Point mutations in an antibody Fv designed against a C-GCAxxG-C-C family protein

The target was a C-GCAxxG-C-C family protein from Youngiibacter, or possibly one domain of it.

Target sequence: MSESNETNLDKMMERAEVSAKGYFREGFNCSECVFQSFLDLGLTDLPREVIALSSGFGGGIGMTRNTCGALLGAAMSVAAVKGRKDPKAKEDIKERIEELYSEGGIYSIFSSLVKEFEEKYGTVSCKEITDVYPDWHSRERKKNCQSIVGYAAALGVKYALKQI

Starting Fv, with VH and VL each numbered sequentially from its first residue: VH: QVQLVQSGAEVKKPGSSVKVSCKASGGSSSLAVISWVRQAPGQGLEWMGGIIMKVGLTNYAQKFQGRVTITADESTSTAYMELSSLRSEDTAVYYCARDEDTDGILEFWGQGTLVTVSS VL: DIVMTQSPDSLAVSLGERATINCKSSQSLTDSRNGANHLAWYQQKPGQPPKLLIYWRSTRASGVPDRFSGSGSGTDFTLTISSLQAEDVAVYYCQQFFENPLTFGQGTKVEIK

Structure prediction before any mutation:
Amino acid sequence: MSESNETNLDKMMERAEVSAKGYFREGFNCSECVFQSFLDLGLTDLPREVIALSSGFGGGIGMTRNTCGALLGAAMSVAAVKGRKDPKAKEDIKERIEELYSEGGIYSIFSSLVKEFEEKYGTVSCKEITDVYPDWHSRERKKNCQSIVGYAAALGVKYALKQI
Amino acid sequence: QVQLVQSGAEVKKPGSSVKVSCKASGGSSSLAVISWVRQAPGQGLEWMGGIIMKVGLTNYAQKFQGRVTITADESTSTAYMELSSLRSEDTAVYYCARDEDTDGILEFWGQGTLVTVSS
Amino acid sequence: DIVMTQSPDSLAVSLGERATINCKSSQSLTDSRNGANHLAWYQQKPGQPPKLLIYWRSTRASGVPDRFSGSGSGTDFTLTISSLQAEDVAVYYCQQFFENPLTFGQGTKVEIK
Repeated sequence: MSESNETNLDKMMERAEVSAKGYFREGFNCSECVFQSFLDLGLTDLPREVIALSSGFGGGIGMTRNTCGALLGAAMSVAAVKGRKDPKAKEDIKERIEELYSEGGIYSIFSSLVKEFEEKYGTVSCKEITDVYPDWHSRERKKNCQSIVGYAAALGVKYALKQI
Repeated sequence: QVQLVQSGAEVKKPGSSVKVSCKASGGSSSLAVISWVRQAPGQGLEWMGGIIMKVGLTNYAQKFQGRVTITADESTSTAYMELSSLRSEDTAVYYCARDEDTDGILEFWGQGTLVTVSS
Repeated sequence: DIVMTQSPDSLAVSLGERATINCKSSQSLTDSRNGANHLAWYQQKPGQPPKLLIYWRSTRASGVPDRFSGSGSGTDFTLTISSLQAEDVAVYYCQQFFENPLTFGQGTKVEIK
């Protein structure tokens, strides 16, 4: 991200951050907070009903506390604009596979997203992030996860719009 | 097939403004960027800025900040670049180019618009 | 801004011989998180707009012949034309897309010797 264009992108990232934190207080789960805040920006033509895809990823996938739901919401956000709309678009199966694994291919965008999240929090695990709190319903855990959904929403915008 | 068609050549006086259009057709990306790149006679390529067509989000090279305005009309799939306070060194061919994935790769190019600034 | 410097400025190569163009960036174009190189190459023939040739350092754009290849990493990149053809007479530009503003090398003119 270049310094010459930081104010416009930064404002959109901040908007997503604020919205995601707001949704957290409205009973949205961590994945829903992040993905809904992204959908609100109008960067994709996908119907708004795709928010339903995010519901199961709360609590690190259905409260199994695996991958952080906020990070999964950011990944969905990036996928909404950079994902393959037709996995069969290439006639050659080898080329279909190369779209994913090649240098600068689709997986590289998501690996950078995940690594930046991991740099910030030291882990991607919901369990590791939340085990330091008394219980799932504690005010401290909720405040921390609210901050994480805000950060993840901003990160989703950053990786969806990288280089603009 | 993506095609970018630009408005015709212009002759301008110093101190005036020019507005070049770029109409896009085709393309499958929902989040396309139109960038503007200029090339002075016998010189290389210089990126001026770009716009996300869908939402009007712009970015400008600092050199042109304050003189260039890039806008878009999504309903007609047309981007515009306006350069003000023209000088003789602004004589160049102005290209629009389409970046399908917001990554800065300029995959499709318009035919170019010659802008000549002379007294 | 990332400065892109090409060498040589011009190059004369016999038909069917190898042409090699170098591009150096003022900072690394390699993403530290995924290893991808944010470098593209363009071909521009007289009177025509630039045409994308190679992106992500080594991926050929659609319709680009196999004789064109890209290599390098970090700050040092190379475009190679393995067997120069008459239609390859053009100016070639490298371009970084690591950060805004997008910047290009000054160009390398390739001619038939």

All structures and effects on binding described here are computed estimates, and none was measured.

Step 1. The mutation VH K54Y was computed to be strongly unfavorable relative to the starting design, which remained the incumbent, or best design so far. In CDR-H2, VH Lys54 had lain against target Gly42, Leu43 and Thr44 and formed a salt bridge with target Asp45. Lysine suits such a loop because its flexible hydrocarbon stem can follow the surface while its amino group reaches the acid. With tyrosine, the complex could not be modelled reliably. The missing charge, the bulk of the ring or both may have been responsible.

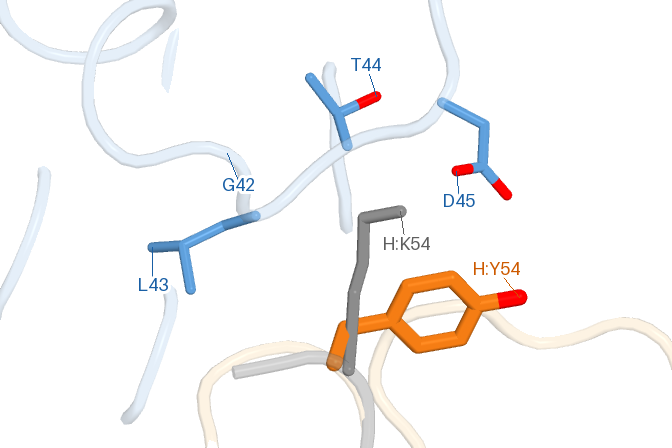
VH K54Y laid onto the earlier design's pose, with the old side chain in gray, the new one in orange, and target Gly42, Leu43, Thr44 and Asp45 in blue. Dashes in these pictures mark polar contacts in a single prediction; the discussion ignores those that don't recur across predictions.

Step 2. With VL R33S, predicted binding was reduced, and the incumbent stood. VL Arg33, in CDR-L1, had stretched along target Ser112, Lys115 and Glu116 on a helix. It formed salt bridges with target Glu116 and Glu119 and hydrogen bonds to Lys115 and Tyr159, although it also lay near the like charge of target Lys158. Serine still touched Ser112 and Lys115 and hydrogen-bonded to the former, but it no longer engaged the glutamates. That loss probably outweighed the hydrogen bonds gained elsewhere, from VH Ser30 to the backbone of target Leu43 and from VH Gln65 to target Ser2.

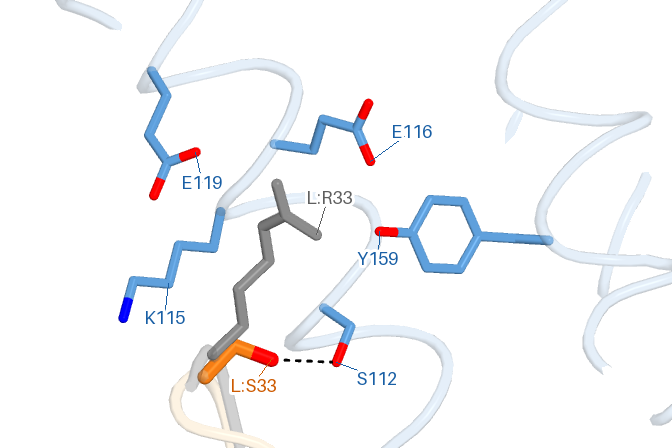
VL R33S with target Ser112, Lys115, Glu116, Glu119 and Tyr159.

Step 3. VL S58T left predicted binding essentially unchanged and was not adopted. VL Ser58, in CDR-L2, only grazed target Glu103, and threonine did the same. Threonine keeps the hydroxyl and adds a methyl group, which apparently found little to touch at this edge of the interface. Elsewhere, VH Lys54 lost contact with target Gly42 at no evident cost.

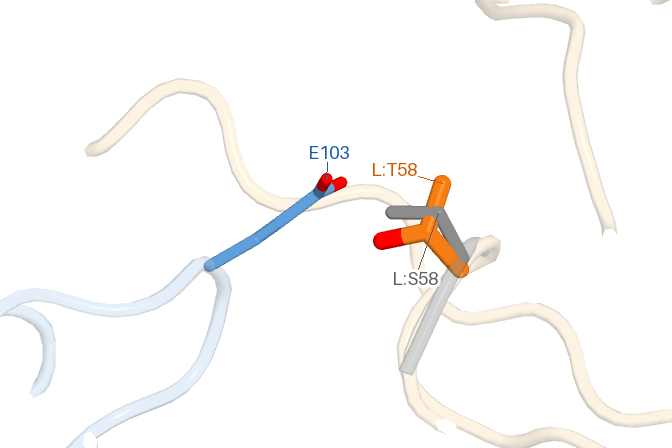
VL S58T with target Glu103.

Step 4. The calculation neither favored nor disfavored VL L102Q, so the incumbent was retained. VL Leu102 of CDR-L3 had made only a glancing contact with target Gln163, and glutamine made no consistent contact with the target. VH Lys54 again drew away from target Gly42. Since a polar side chain served about as well as a hydrophobic one, the leucine probably contributed little to the interface.

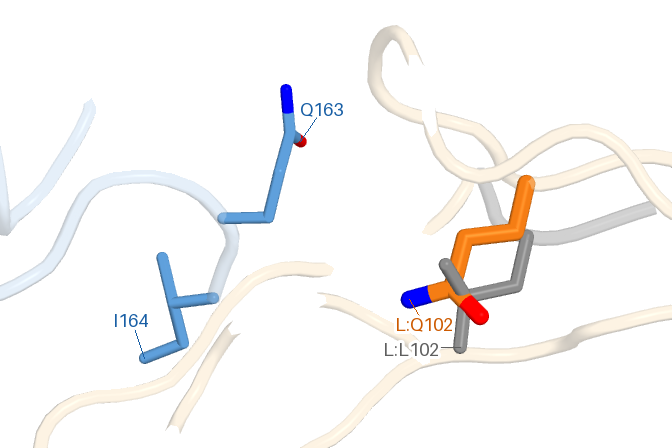
VL L102Q with target Gln163 and Ile164.

Step 5. VH T102D was far inferior by the score and was discarded. In CDR-H3, VH Thr102 had hydrogen-bonded to the backbone of target Ala160 and rested against target Leu161, a combination suited to a side chain with both a hydroxyl and a methyl group. The aspartate variant yielded no dependable model of the complex. A carboxylate cannot donate a hydrogen bond and is costly to bury beside a leucine, which may explain the result. It also fell between VH Asp101 and Asp103, crowding the loop with negative charge.

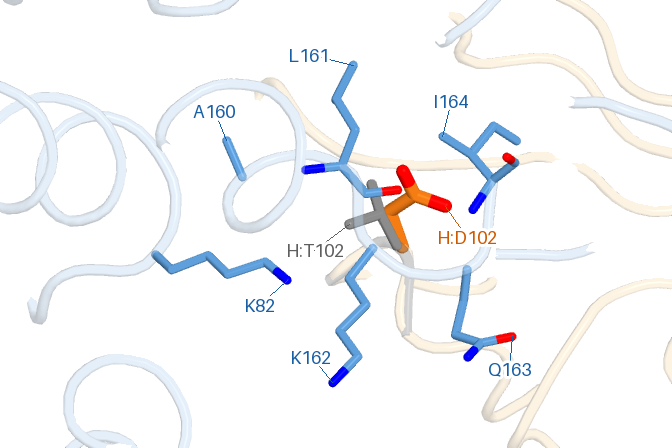
VH T102D laid onto the earlier design's pose, with target Lys82, Ala160, Leu161, Lys162, Gln163 and Ile164.

Step 6. The calculation strongly disfavored VL F97L, and the incumbent stayed in place. VL Phe97, in CDR-L3, had formed a backbone hydrogen bond with target Gln163, whereas the leucine variant could not be placed on the target with any certainty. Leucine offers the same backbone, so that contact alone does not account for the outcome. The aromatic ring may have supported the shape of the loop or its fit against neighboring parts of the Fv.

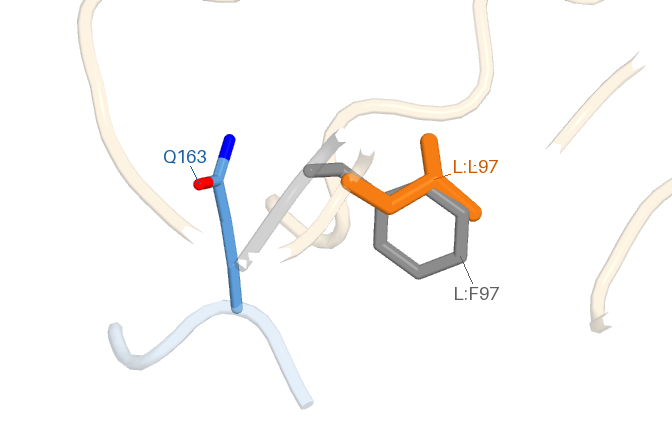
VL F97L with target Gln163.

Step 7. VH D103N improved predicted binding, and this variant became the incumbent. VH Asp103 of CDR-H3 had lain at the margin of target Lys162 and Gln163, while asparagine only brushed Gln163. Elsewhere, VH Ser30 gained a hydrogen bond to the backbone of target Leu43, and VH Asp101 lost its backbone hydrogen bond to target Lys82. These shifts offer no clear explanation. One possibility is that the aspartate, which formed no salt bridge with the target, paid a penalty for shedding water that a neutral amide of similar shape partly avoided.

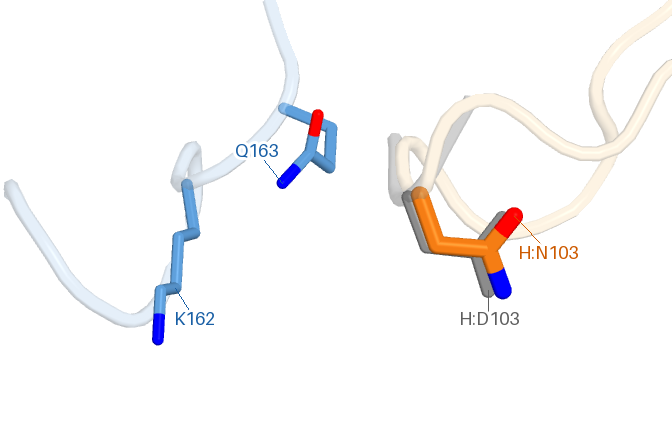
VH D103N with target Lys162 and Gln163.

Step 8. Against the new incumbent, VL R33Q was computed to be highly unfavorable and was rejected. Glutamine kept the arginine's contacts with target Ser112 and Lys115, including the backbone hydrogen bond, but lost those with target Glu116 and Tyr159. Only a neutral hydrogen bond remained in place of the salt bridge to target Glu119. Together with step 2, this suggested that the acidic face of the helix called for a long, positively charged side chain. The contacts do not show why glutamine incurred a larger penalty than serine had.

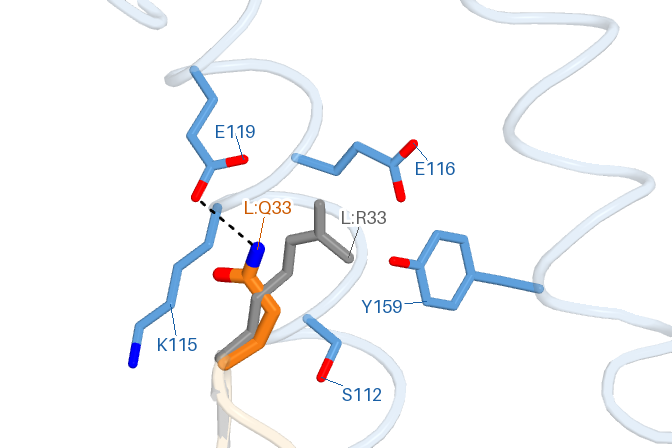
VL R33Q with target Ser112, Lys115, Glu116, Glu119 and Tyr159.

Step 9. VH S30T was about level with the incumbent by the score and was not carried forward. In CDR-H1, VH Ser30 had hydrogen-bonded to the backbone of target Leu43. Threonine instead leaned against target Thr44 and hydrogen-bonded to target Lys85, while VH Asn59 lost contact with target Ile164. The gains and losses seemed to cancel, as can happen when a small hydroxyl side chain has a choice of polar partners.

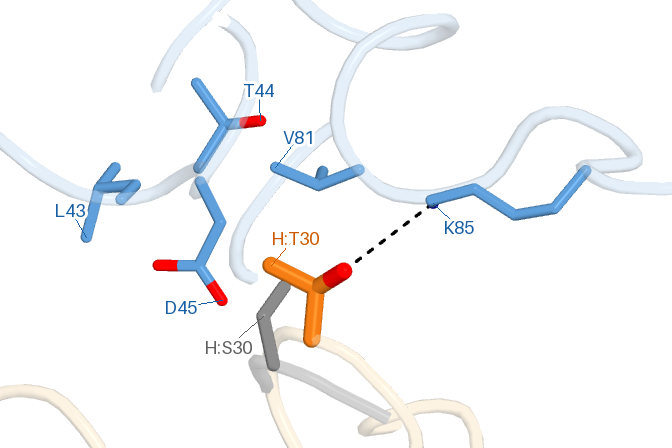
VH S30T with target Leu43, Thr44, Asp45, Val81 and Lys85.

Step 10. Predicted binding was sharply reduced by VL A36L, which was dropped. VL Ala36 of CDR-L1 had just skirted target Glu103 and Gly104. Leucine pressed against Glu103, and VL Ser58 gained a hydrogen bond to that same residue. However, VL Asn34 lost both its close fit against target Ser108 and its hydrogen bond to the Ser108 backbone, and VH Val33 parted from target Ile164. The larger side chain may have displaced CDR-L1, gaining local contact at the expense of more useful interactions nearby.

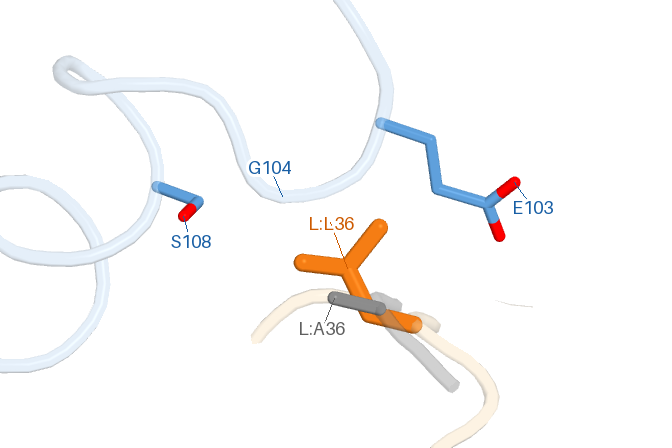
VL A36L with target Glu103, Gly104 and Ser108.

Step 11. VL F98L was computed to be roughly neutral, leaving the incumbent as it was. VL Phe98 in CDR-L3 had made a backbone hydrogen bond to target Gln163, whereas leucine only skimmed target Ile164. VH Val33 and Ile52 also lost contact with Ile164, and VH Ser30 lost its hydrogen bond to target Leu43. These interactions appeared to be dispensable. The same exchange had been very costly at the adjacent position in step 6, although the two phenylalanines had made the same kind of contact with the target.

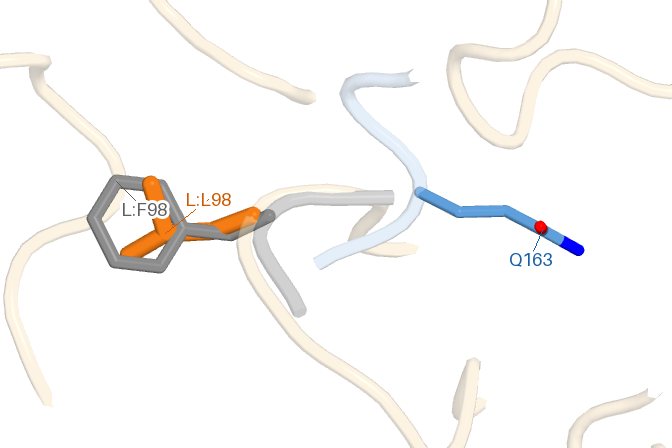
VL F98L with target Gln163.

Step 12. VH G104D was disfavored by the calculation and was not kept. VH Gly104 of CDR-H3 had been in faint contact with target Gln163. Aspartate came marginally within reach of target Lys162 but formed no salt bridge, and VH Val33, Ile52 and Asn59 all lost contact with target Ile164. Similar losses had been tolerated in step 11, so they may not be the whole cause. Steps 5 and 7 were consistent with a penalty for negative charge in this part of the loop, though glycine's backbone freedom could also have mattered.

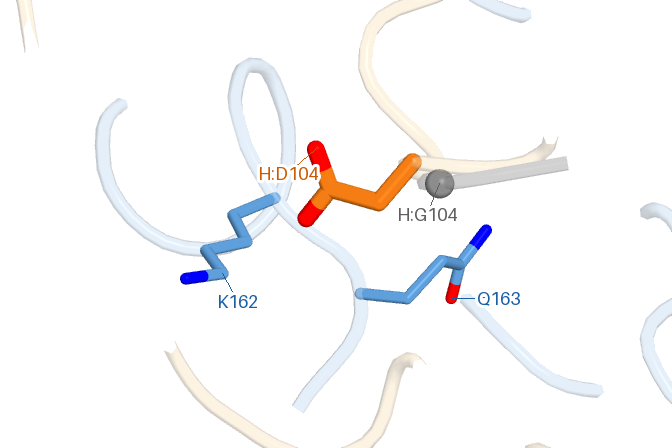
VH G104D with target Lys162 and Gln163.

Step 13. VH L31V was superior by the score and joined VH D103N in a new incumbent. In CDR-H1, VH Leu31 had nestled against a hydrophobic patch formed by target Leu43, Val81 and Leu161. Valine touched the same residues, so a change of partners could not explain the gain. Being shorter and branched at the beta carbon, it may have filled the site with less strain or allowed the loop to sit closer.

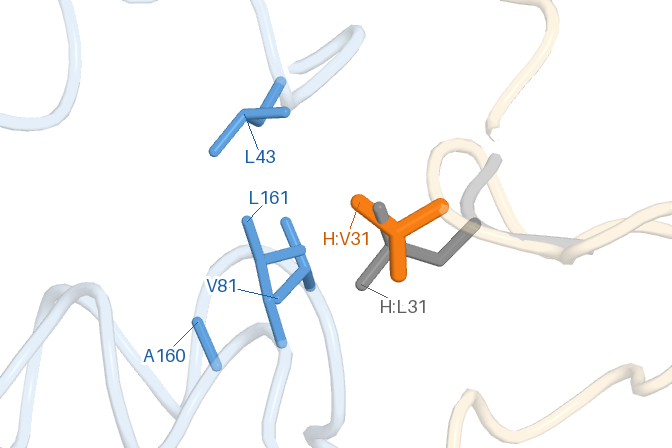
VH L31V with target Leu43, Val81, Ala160 and Leu161.

Step 14. No appreciable change in predicted binding followed VH T58I, and threonine was kept. In the incumbent, VH Thr58 of CDR-H2 hydrogen-bonded to target Asn8 through both backbone and side chain. Isoleucine, which is similarly branched but has no hydroxyl, retained only a light contact with Asn8. Exposed hydrogen bonds often add little because water can replace them, and that may have been the case here.

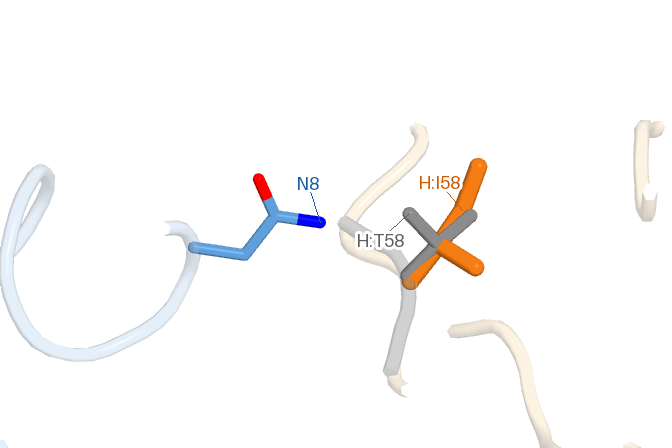
VH T58I with target Asn8.

Step 15. VL F98M was computed to be about as favorable as the incumbent and did not replace it. By this stage VL Phe98 made only slight contact with target Gln163, and methionine restored the backbone hydrogen bond seen in earlier designs. That bond had now been lost in one variant and regained in another with little effect. With phenylalanine, leucine and methionine all tolerated, the position did not seem to require an aromatic ring.

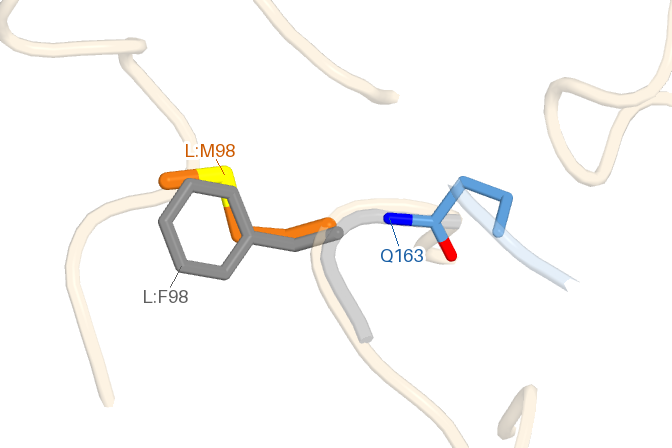
VL F98M with target Gln163.

The best design overall was therefore VH L31V/D103N, with VL unchanged. It was far superior to the starting design by the score, and its interface was predicted with confidence.

Final Fv sequence: VH: QVQLVQSGAEVKKPGSSVKVSCKASGGSSSVAVISWVRQAPGQGLEWMGGIIMKVGLTNYAQKFQGRVTITADESTSTAYMELSSLRSEDTAVYYCARDEDTNGILEFWGQGTLVTVSS VL: DIVMTQSPDSLAVSLGERATINCKSSQSLTDSRNGANHLAWYQQKPGQPPKLLIYWRSTRASGVPDRFSGSGSGTDFTLTISSLQAEDVAVYYCQQFFENPLTFGQGTKVEIK

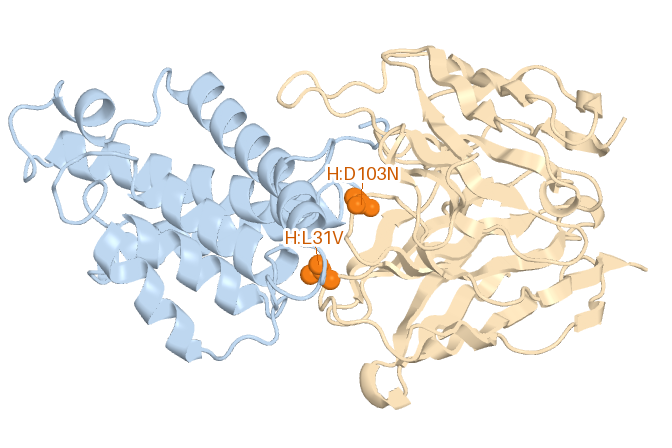
The whole final complex, with the target in pale blue, the Fv in pale orange, and the side chains that differ from the start as orange spheres.

For this target, the predictions favored a hydrophobic center flanked by well-placed positive charges. At the center, the patch of target Leu43, Val81 and Leu161 was better served by a compact valine than by leucine at VH 31, with a small, uncharged threonine at VH 102 also touching Leu161. On the flanks, the predictions favored lysine at VH 54 for target Asp45 and arginine at VL 33 for target Glu116 and Glu119. They also preferred phenylalanine at VL 97 and a small residue at VL 36, perhaps to preserve loop shape. The final model further paired VL Asp31 with target Lys162, VL Asn34 with target Ser108 and Ser112, and VL Asn37, Trp56 and Arg57 with target Glu103, but none of these Fv residues was mutated, so their importance was untested.

The substitutions tried at VH 30 and 58 and at VL 58, 98 and 102 made little computed difference. The predictions argued against removing either flanking positive charge, adding bulk at VL 36, or giving up the ring at VL 97. They also argued against aspartate at VH 102, 103 or 104, where the favored residues were the neutral threonine, asparagine and glycine.